The target is the fructose-specific phosphotransferase enzyme IIA component from an unclassified Erysipelotrichaceae bacterium, or possibly one domain of it.

Target sequence: MYEIVIASHGPMAEGMKKSVGMFSDKTDHIHTICLDEQGIDAFEKSVAALIQVIRNEHTLVLCDIGFATPFNVFARHMEDFNKDIEIIAGVNLPALLEAVILQEQATVAQVADNLKHTIQAVSLREQLAANGRSDDE

The site is mostly helical. One side runs from G21 to K26, placing oily M22 and F23 beside two charged loop residues. The other surrounds acidic E98 with nonpolar P94, L97, I101 and L102, bordered by Q105, A106, Q110, N114 and T118.

The binder is a nanobody, numbered sequentially along its chain.

Starting design: EVQLVESGGGLVQAGESLRLSCAASGSLFNVLMEGWYRQPPGKQREGVAAITFNGVTTYAESVKGRFAISKANAKNTVYLQMNSLRPEDTAVYYCKVIVEKKEYWGQGTQVTVSS

The predicted pose of the binder on its target:
């Protein structure tokens, strides 16, 4: 069992939590933190406050952009967590949904390792060129 | 409406193998996860193996390398290949399927491993 944090520039994190709610009712362990016009100091205070709530849990942090402010703030606070923390950037809805459905079955390390391979664009042109078997229909 | 039916359980000796099957008795749409869980005697139900819609497979550490989850290209059937069985694998095994906003559970099949 791990907590999920979505961290983004602007309201993307909140939108992603709402969107995954269309697939699953199990959203109580999803936290969102958005960097907005209040600036970096307000964002870092929000991160610090969230850590006080969840630091005794395993944590998966899903960021929008690697090495940008949300990512870097969580990276600088990794030692404030008392259990395992994984930080992955480039989050999309499929990655978030996978993290949610595995939340009670997989370790945060297992999920983080798999997300590095599943955060990928899908191209219809490439799917058609693969002479695709369409098993999904 | 949809029912999941497990089969393939039974009594085996340590070191032997079993293959569990789970078949759906109805149409499933937008499947997000197919998995196997087990409940050992006197313990809580625990996850064993899962396949997600992204094609990711996961295993509990206690079964990694010995168990394999797979699904047939035919619809609505998922398998658990259990090799090198141990007495601690004794449990009721349940299949689970997650779709949008809904979970389905099978009725369970008993696996008993004698030493």

Its CDR2 loop covers the target's E98 region, CDR3 meets the G21 to K26 stretch, and CDR1 lies between them. All structures and outcomes here are computed, and none has been tested experimentally. Each round alters the template, meaning the best design so far.

What happens with F53G/V56F in CDR2? Computed binding goes down. In the template, F53 rests against the target's P94, L97, E98 and I101, and V56 against its E98 and N114. Glycine removes a ring and phenylalanine adds one elsewhere, but the variant has no reliable placement to show which matters.

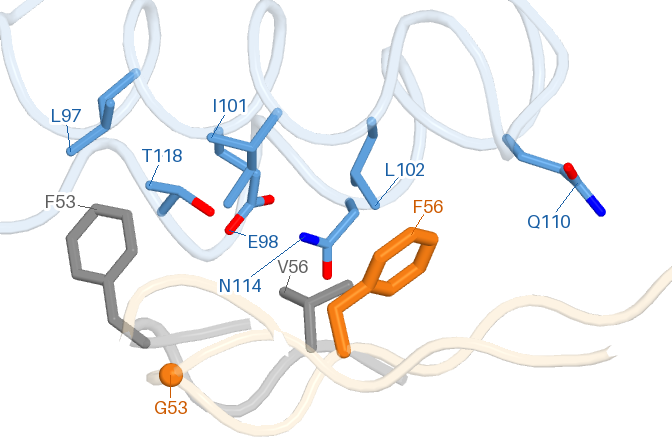
F53G/V56F near the target's L97, E98, I101 and N114, with old side chains gray, new ones orange and target residues blue. The close-ups each come from a single predicted structure, whose polar contacts are dashed; the description keeps to bonds found in a majority of the models.

How does L32N/Y59W, spanning CDR1 and CDR2, fare? It is expected to hurt. L32 lies against the target's F23 and L97, greasy neighbors that may suit a polar amide poorly, while Y59 only grazes the target's Q110. The new complex is too uncertain to interpret.

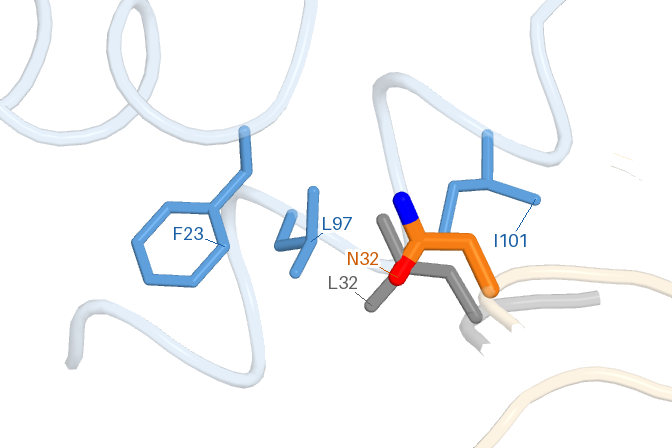
L32N beside the target's F23, L97 and I101.

What about L32I/T58A, in the same two loops? Predicted binding is sharply reduced. Isoleucine stays nonpolar but branches closer to the backbone, and alanine shortens a side chain that touches the target's L102. Either could loosen the fit, though no dependable pose emerges.

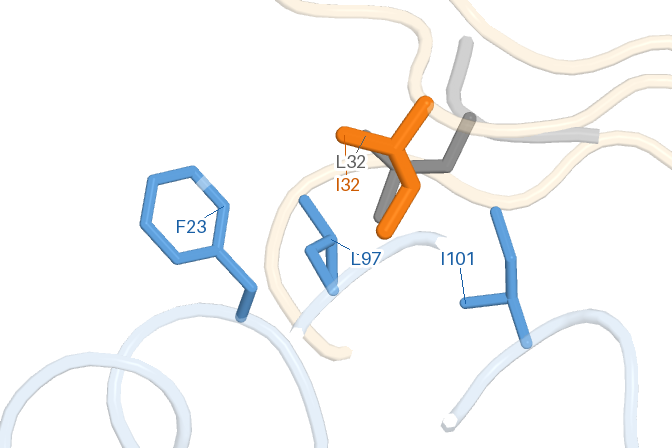
L32I beside the target's F23, L97 and I101.

Where does F53L/V56F lead? The variant is inferior by the score, again without a convincing pose. Leucine retains some bulk for the target's nonpolar patch, yet the pair still trades away the flat ring and enlarges the residue facing the target's E98 and N114.

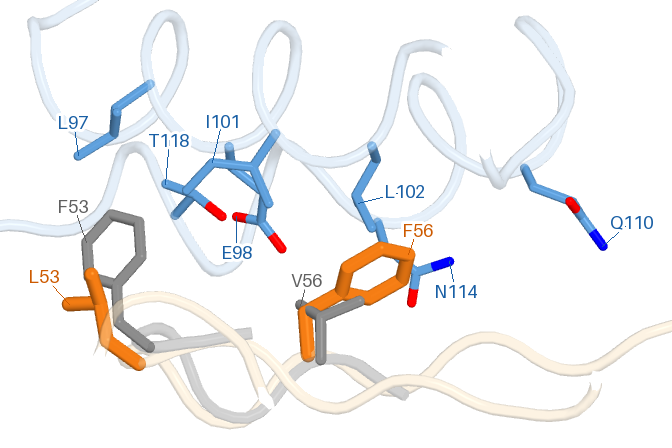
F53L/V56F near the target's L97, E98, I101 and N114.

What comes of T58V/E100P, in CDR2 and CDR3? Computed binding goes up. Valine swaps threonine's hydroxyl for a methyl, keeping contact with the target's L102 and adding A106. Proline touches the target's F23 as glutamate did, although the binder's K101 stops packing against that ring. Both changes put less polar groups against nonpolar surface, which may explain the gain. This becomes the template.

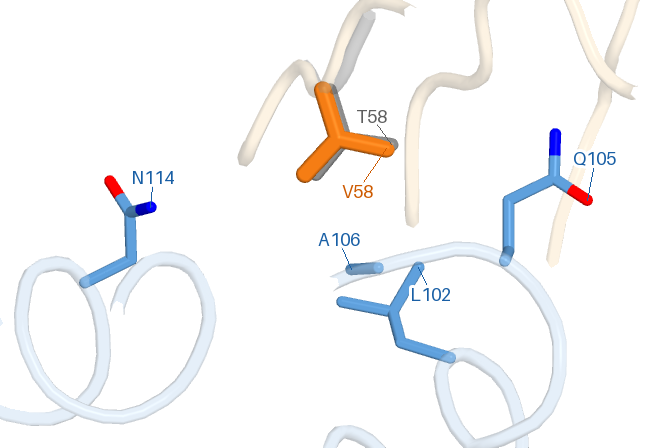
T58V among the target's L102, Q105, A106 and N114.

What does T52R/E103Q do in those loops? Predicted binding falls steeply, and the complex cannot be placed with confidence. T52 hydrogen-bonds to the target's E98 and nestles against I101 and L102, where arginine may be too long despite its complementary charge. Glutamine also lacks the charge E103 uses for a salt bridge to the target's K26.

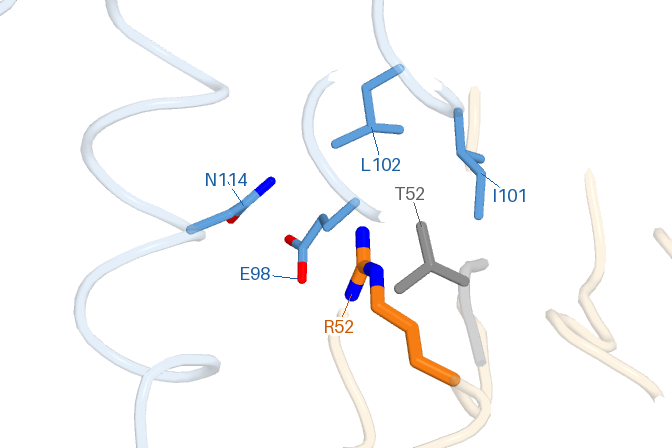
T52R near the target's E98, I101, L102 and N114.

And A50N/P100L, also in CDR2 and CDR3? This pair is expected to hurt. A50 has no steady target contact, and asparagine merely brushes the target's Q105. Leucine meets the target's F23 just as proline does. These contacts do not explain the decline.

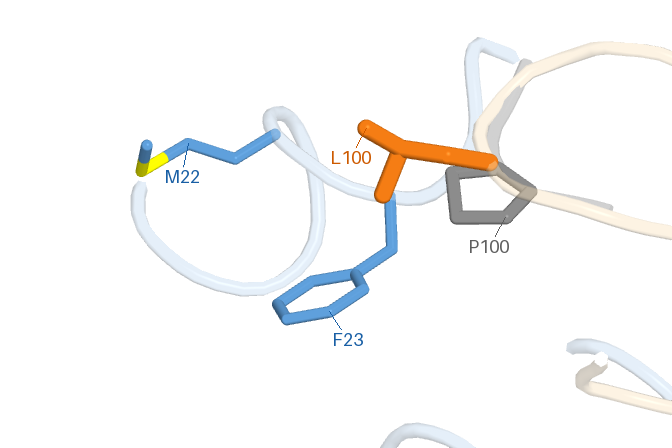
P100L beside the target's M22 and F23.

How does F53L/Y59N, within CDR2, compare? Predicted binding is reduced. Leucine only skims the target's I101, giving up phenylalanine's broad coverage, and the binder's N54 loses contact with the target's T118. Position 59 keeps its backbone hydrogen bond to the target's Q110, so lost packing around 53 seems the likelier cause.

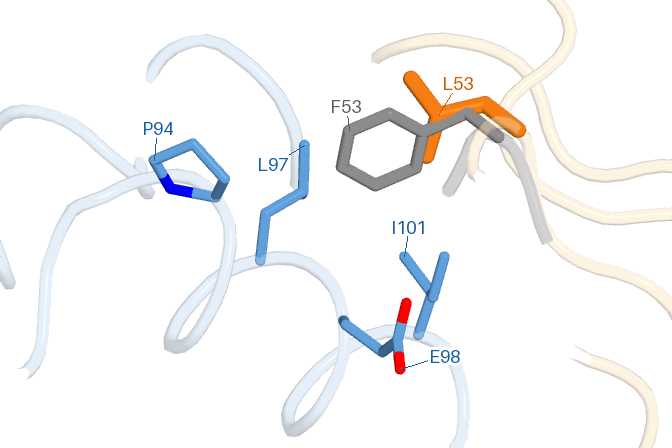
F53L against the target's P94, L97, E98 and I101.

What follows from F53I/V56I? Computed binding goes down. I56 touches the target's E98 and N114 as valine does, but I53 hardly reaches the target, and the binder's N54 again slips off T118. A branched chain seems a poor substitute for the ring.

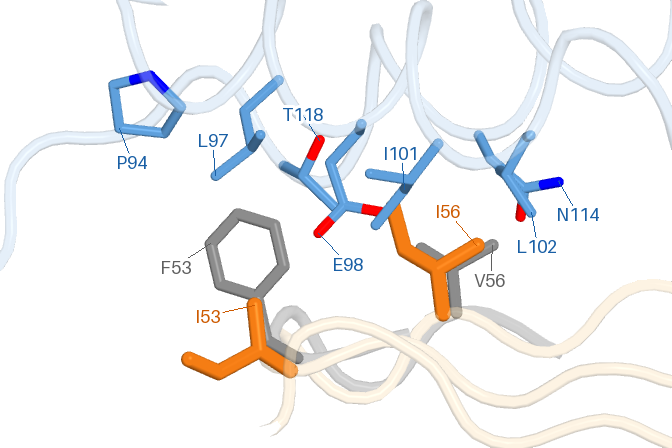
F53I/V56I near the target's P94, L97, E98, I101 and N114.

What is the effect of F53H/P100V? Predicted binding is essentially unchanged, and the template stays. Histidine lightly touches the target's L97 and I101, while valine maintains contact with F23. The binder's T52 and N54 lose their hydrogen bonds to the target's E98, and L32 leaves F23. In exchange, the binder's M33 meets the target's I101, and the backbones of W36 and A49 bond to the target's Q105. These gains may offset the losses.

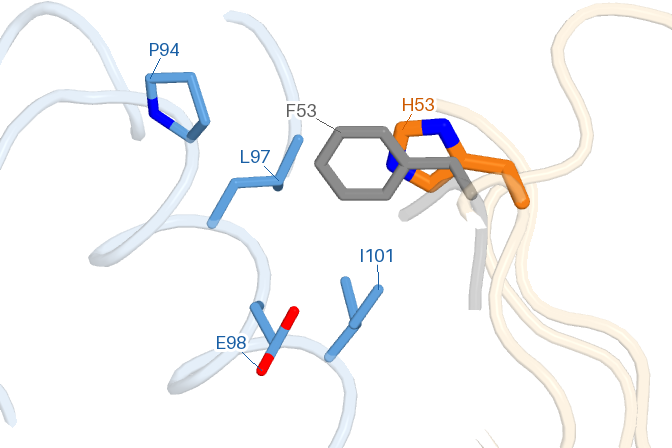
F53H against the target's P94, L97, E98 and I101.

How does L32N/K101N, in CDR1 and CDR3, turn out? It is far inferior by the score, with no trustworthy pose. The binder's K101 hydrogen-bonds to the target's G21 backbone, lies along M22, pairs backbones with F23 and forms a salt bridge with D25. Asparagine has neither its reach nor its charge, though L32N may share the blame.

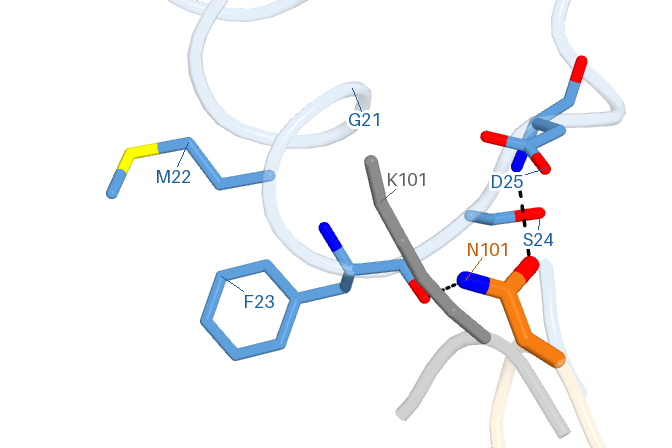
K101N beside the target's G21, M22, F23 and D25.

What does T52W/V56K bring to CDR2? Computed binding goes down a long way. Both positions face the target's E98, and both replacements are much larger. Crowding could outweigh any attraction between lysine and glutamate, but the placement is too doubtful to confirm it.

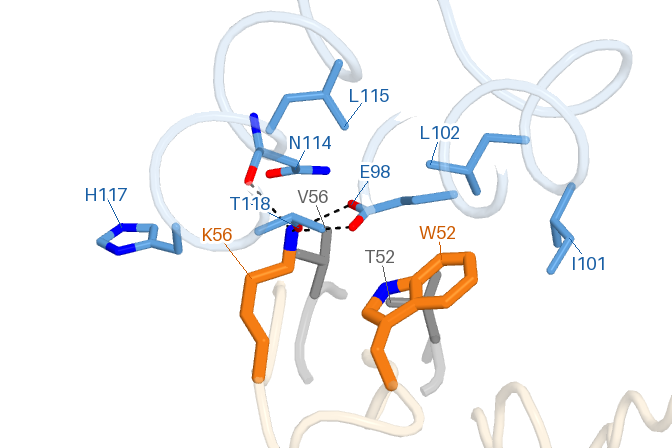
T52W/V56K near the target's E98, I101, L102 and N114.

What about T52A/V56S at the same positions? Predicted binding is improved. Alanine gives up threonine's hydrogen bond to the target's E98 and only grazes I101 and L102, but serine supplies its own bond to E98 while still touching N114. The binder's M33 now meets the target's I101, V58 reaches Q110, and the T57 backbone bonds to N114, although N54 leaves T118. Smaller side chains may let the loop settle closer. The template takes both changes.

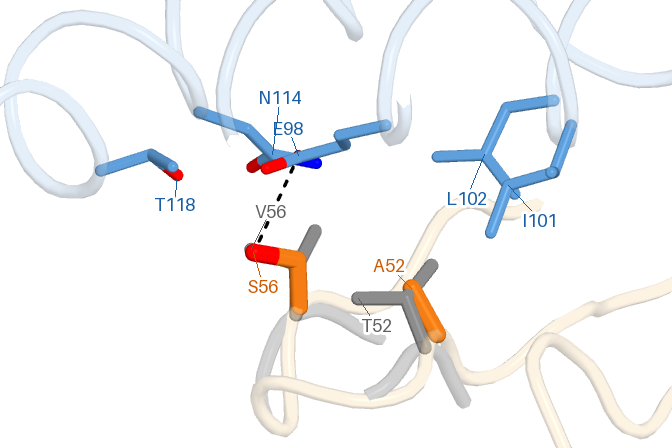
T52A/V56S near the target's E98, I101, L102 and N114.

Where does N54T/T57I, also in CDR2, land? It is superior by the score and becomes the template. Threonine preserves asparagine's hydrogen bond to the target's E98 and adds packing against E98 and T118. Isoleucine loses the backbone bond to the target's N114, which it scarcely touches. The contacts point toward T54, whose compact branch can both bond and pack, but neither change is tested alone.

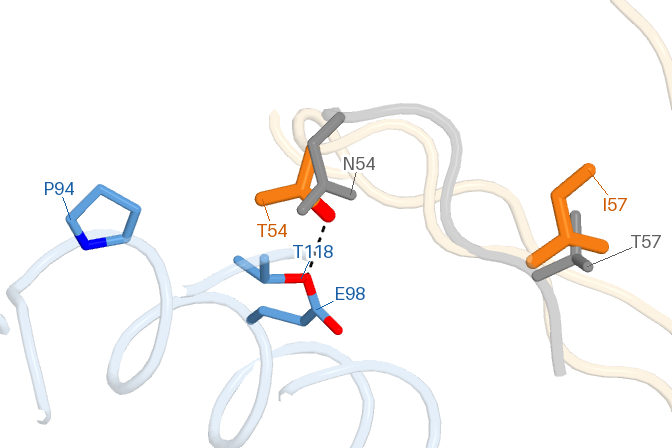
N54T/T57I near the target's P94, E98 and T118.

What results from T54Y/S56Y? It is expected to hurt badly. Y54 lies against the target's P94 and T118, while Y56 meets L102, Q110 and N114 and bonds to the Q110 backbone. Yet both hydrogen bonds to the target's E98 vanish, and the binder's V58 loses L102. Tyrosine probably holds its hydroxyl too far out, and new packing by the binder's L32 and A50 does not compensate.

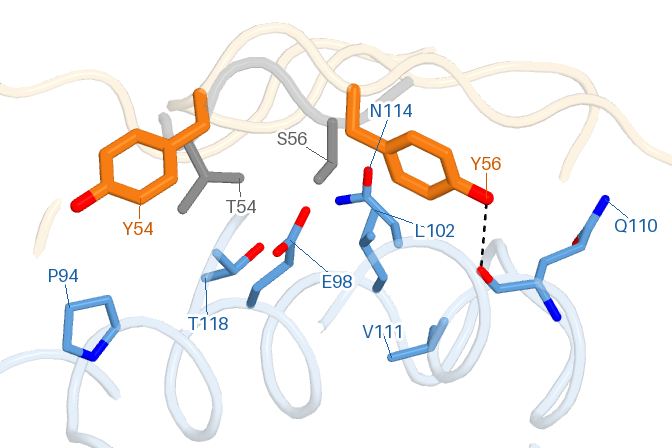
T54Y/S56Y near the target's P94, E98, L102, Q110, N114 and T118.

The best design overall carries T52A/N54T/V56S/T57I/T58V/E100P. Its predicted binding is greatly improved over the start, with moderate confidence in the modelled interface.

Final design: EVQLVESGGGLVQAGESLRLSCAASGSLFNVLMEGWYRQPPGKQREGVAAIAFTGSIVYAESVKGRFAISKANAKNTVYLQMNSLRPEDTAVYYCKVIVPKKEYWGQGTQVTVSS

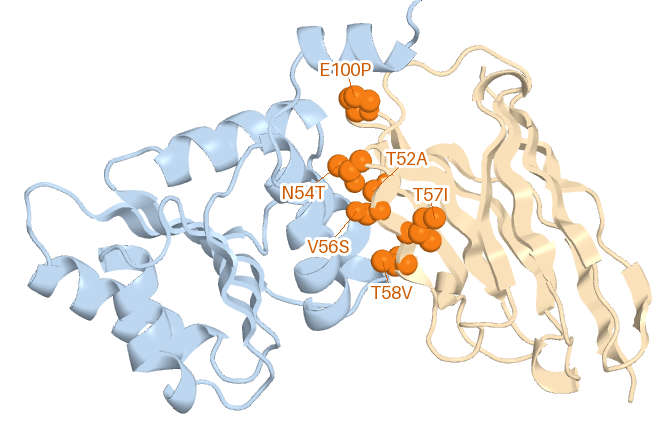
The whole final complex, with the target pale blue, the binder pale orange and side chains that differ from the start as orange spheres.

Because changes come in pairs, single positions are judged by inference. The predictions favor short hydroxyl side chains at binder positions 54 and 56, both bonding to the target's E98, with a small residue at 52. Nonpolar groups cover the surroundings: F53 on the target's P94, L97 and I101, V58 on L102 and A106, and L32 and P100 on F23. They also favor keeping the binder's K101 and E103 opposite the target's D25 and K26, while framework Y37 and the Y59 backbone bond to the target's Q105 and Q110.

The predictions weigh against bulky residues at binder positions 52, 54 and 56, glycine or branched chains at 53, replacing L32, and removing either salt bridge. Above all, they suggest that extra contacts are a poor trade when large side chains displace the small hydrogen-bond partners of the target's E98.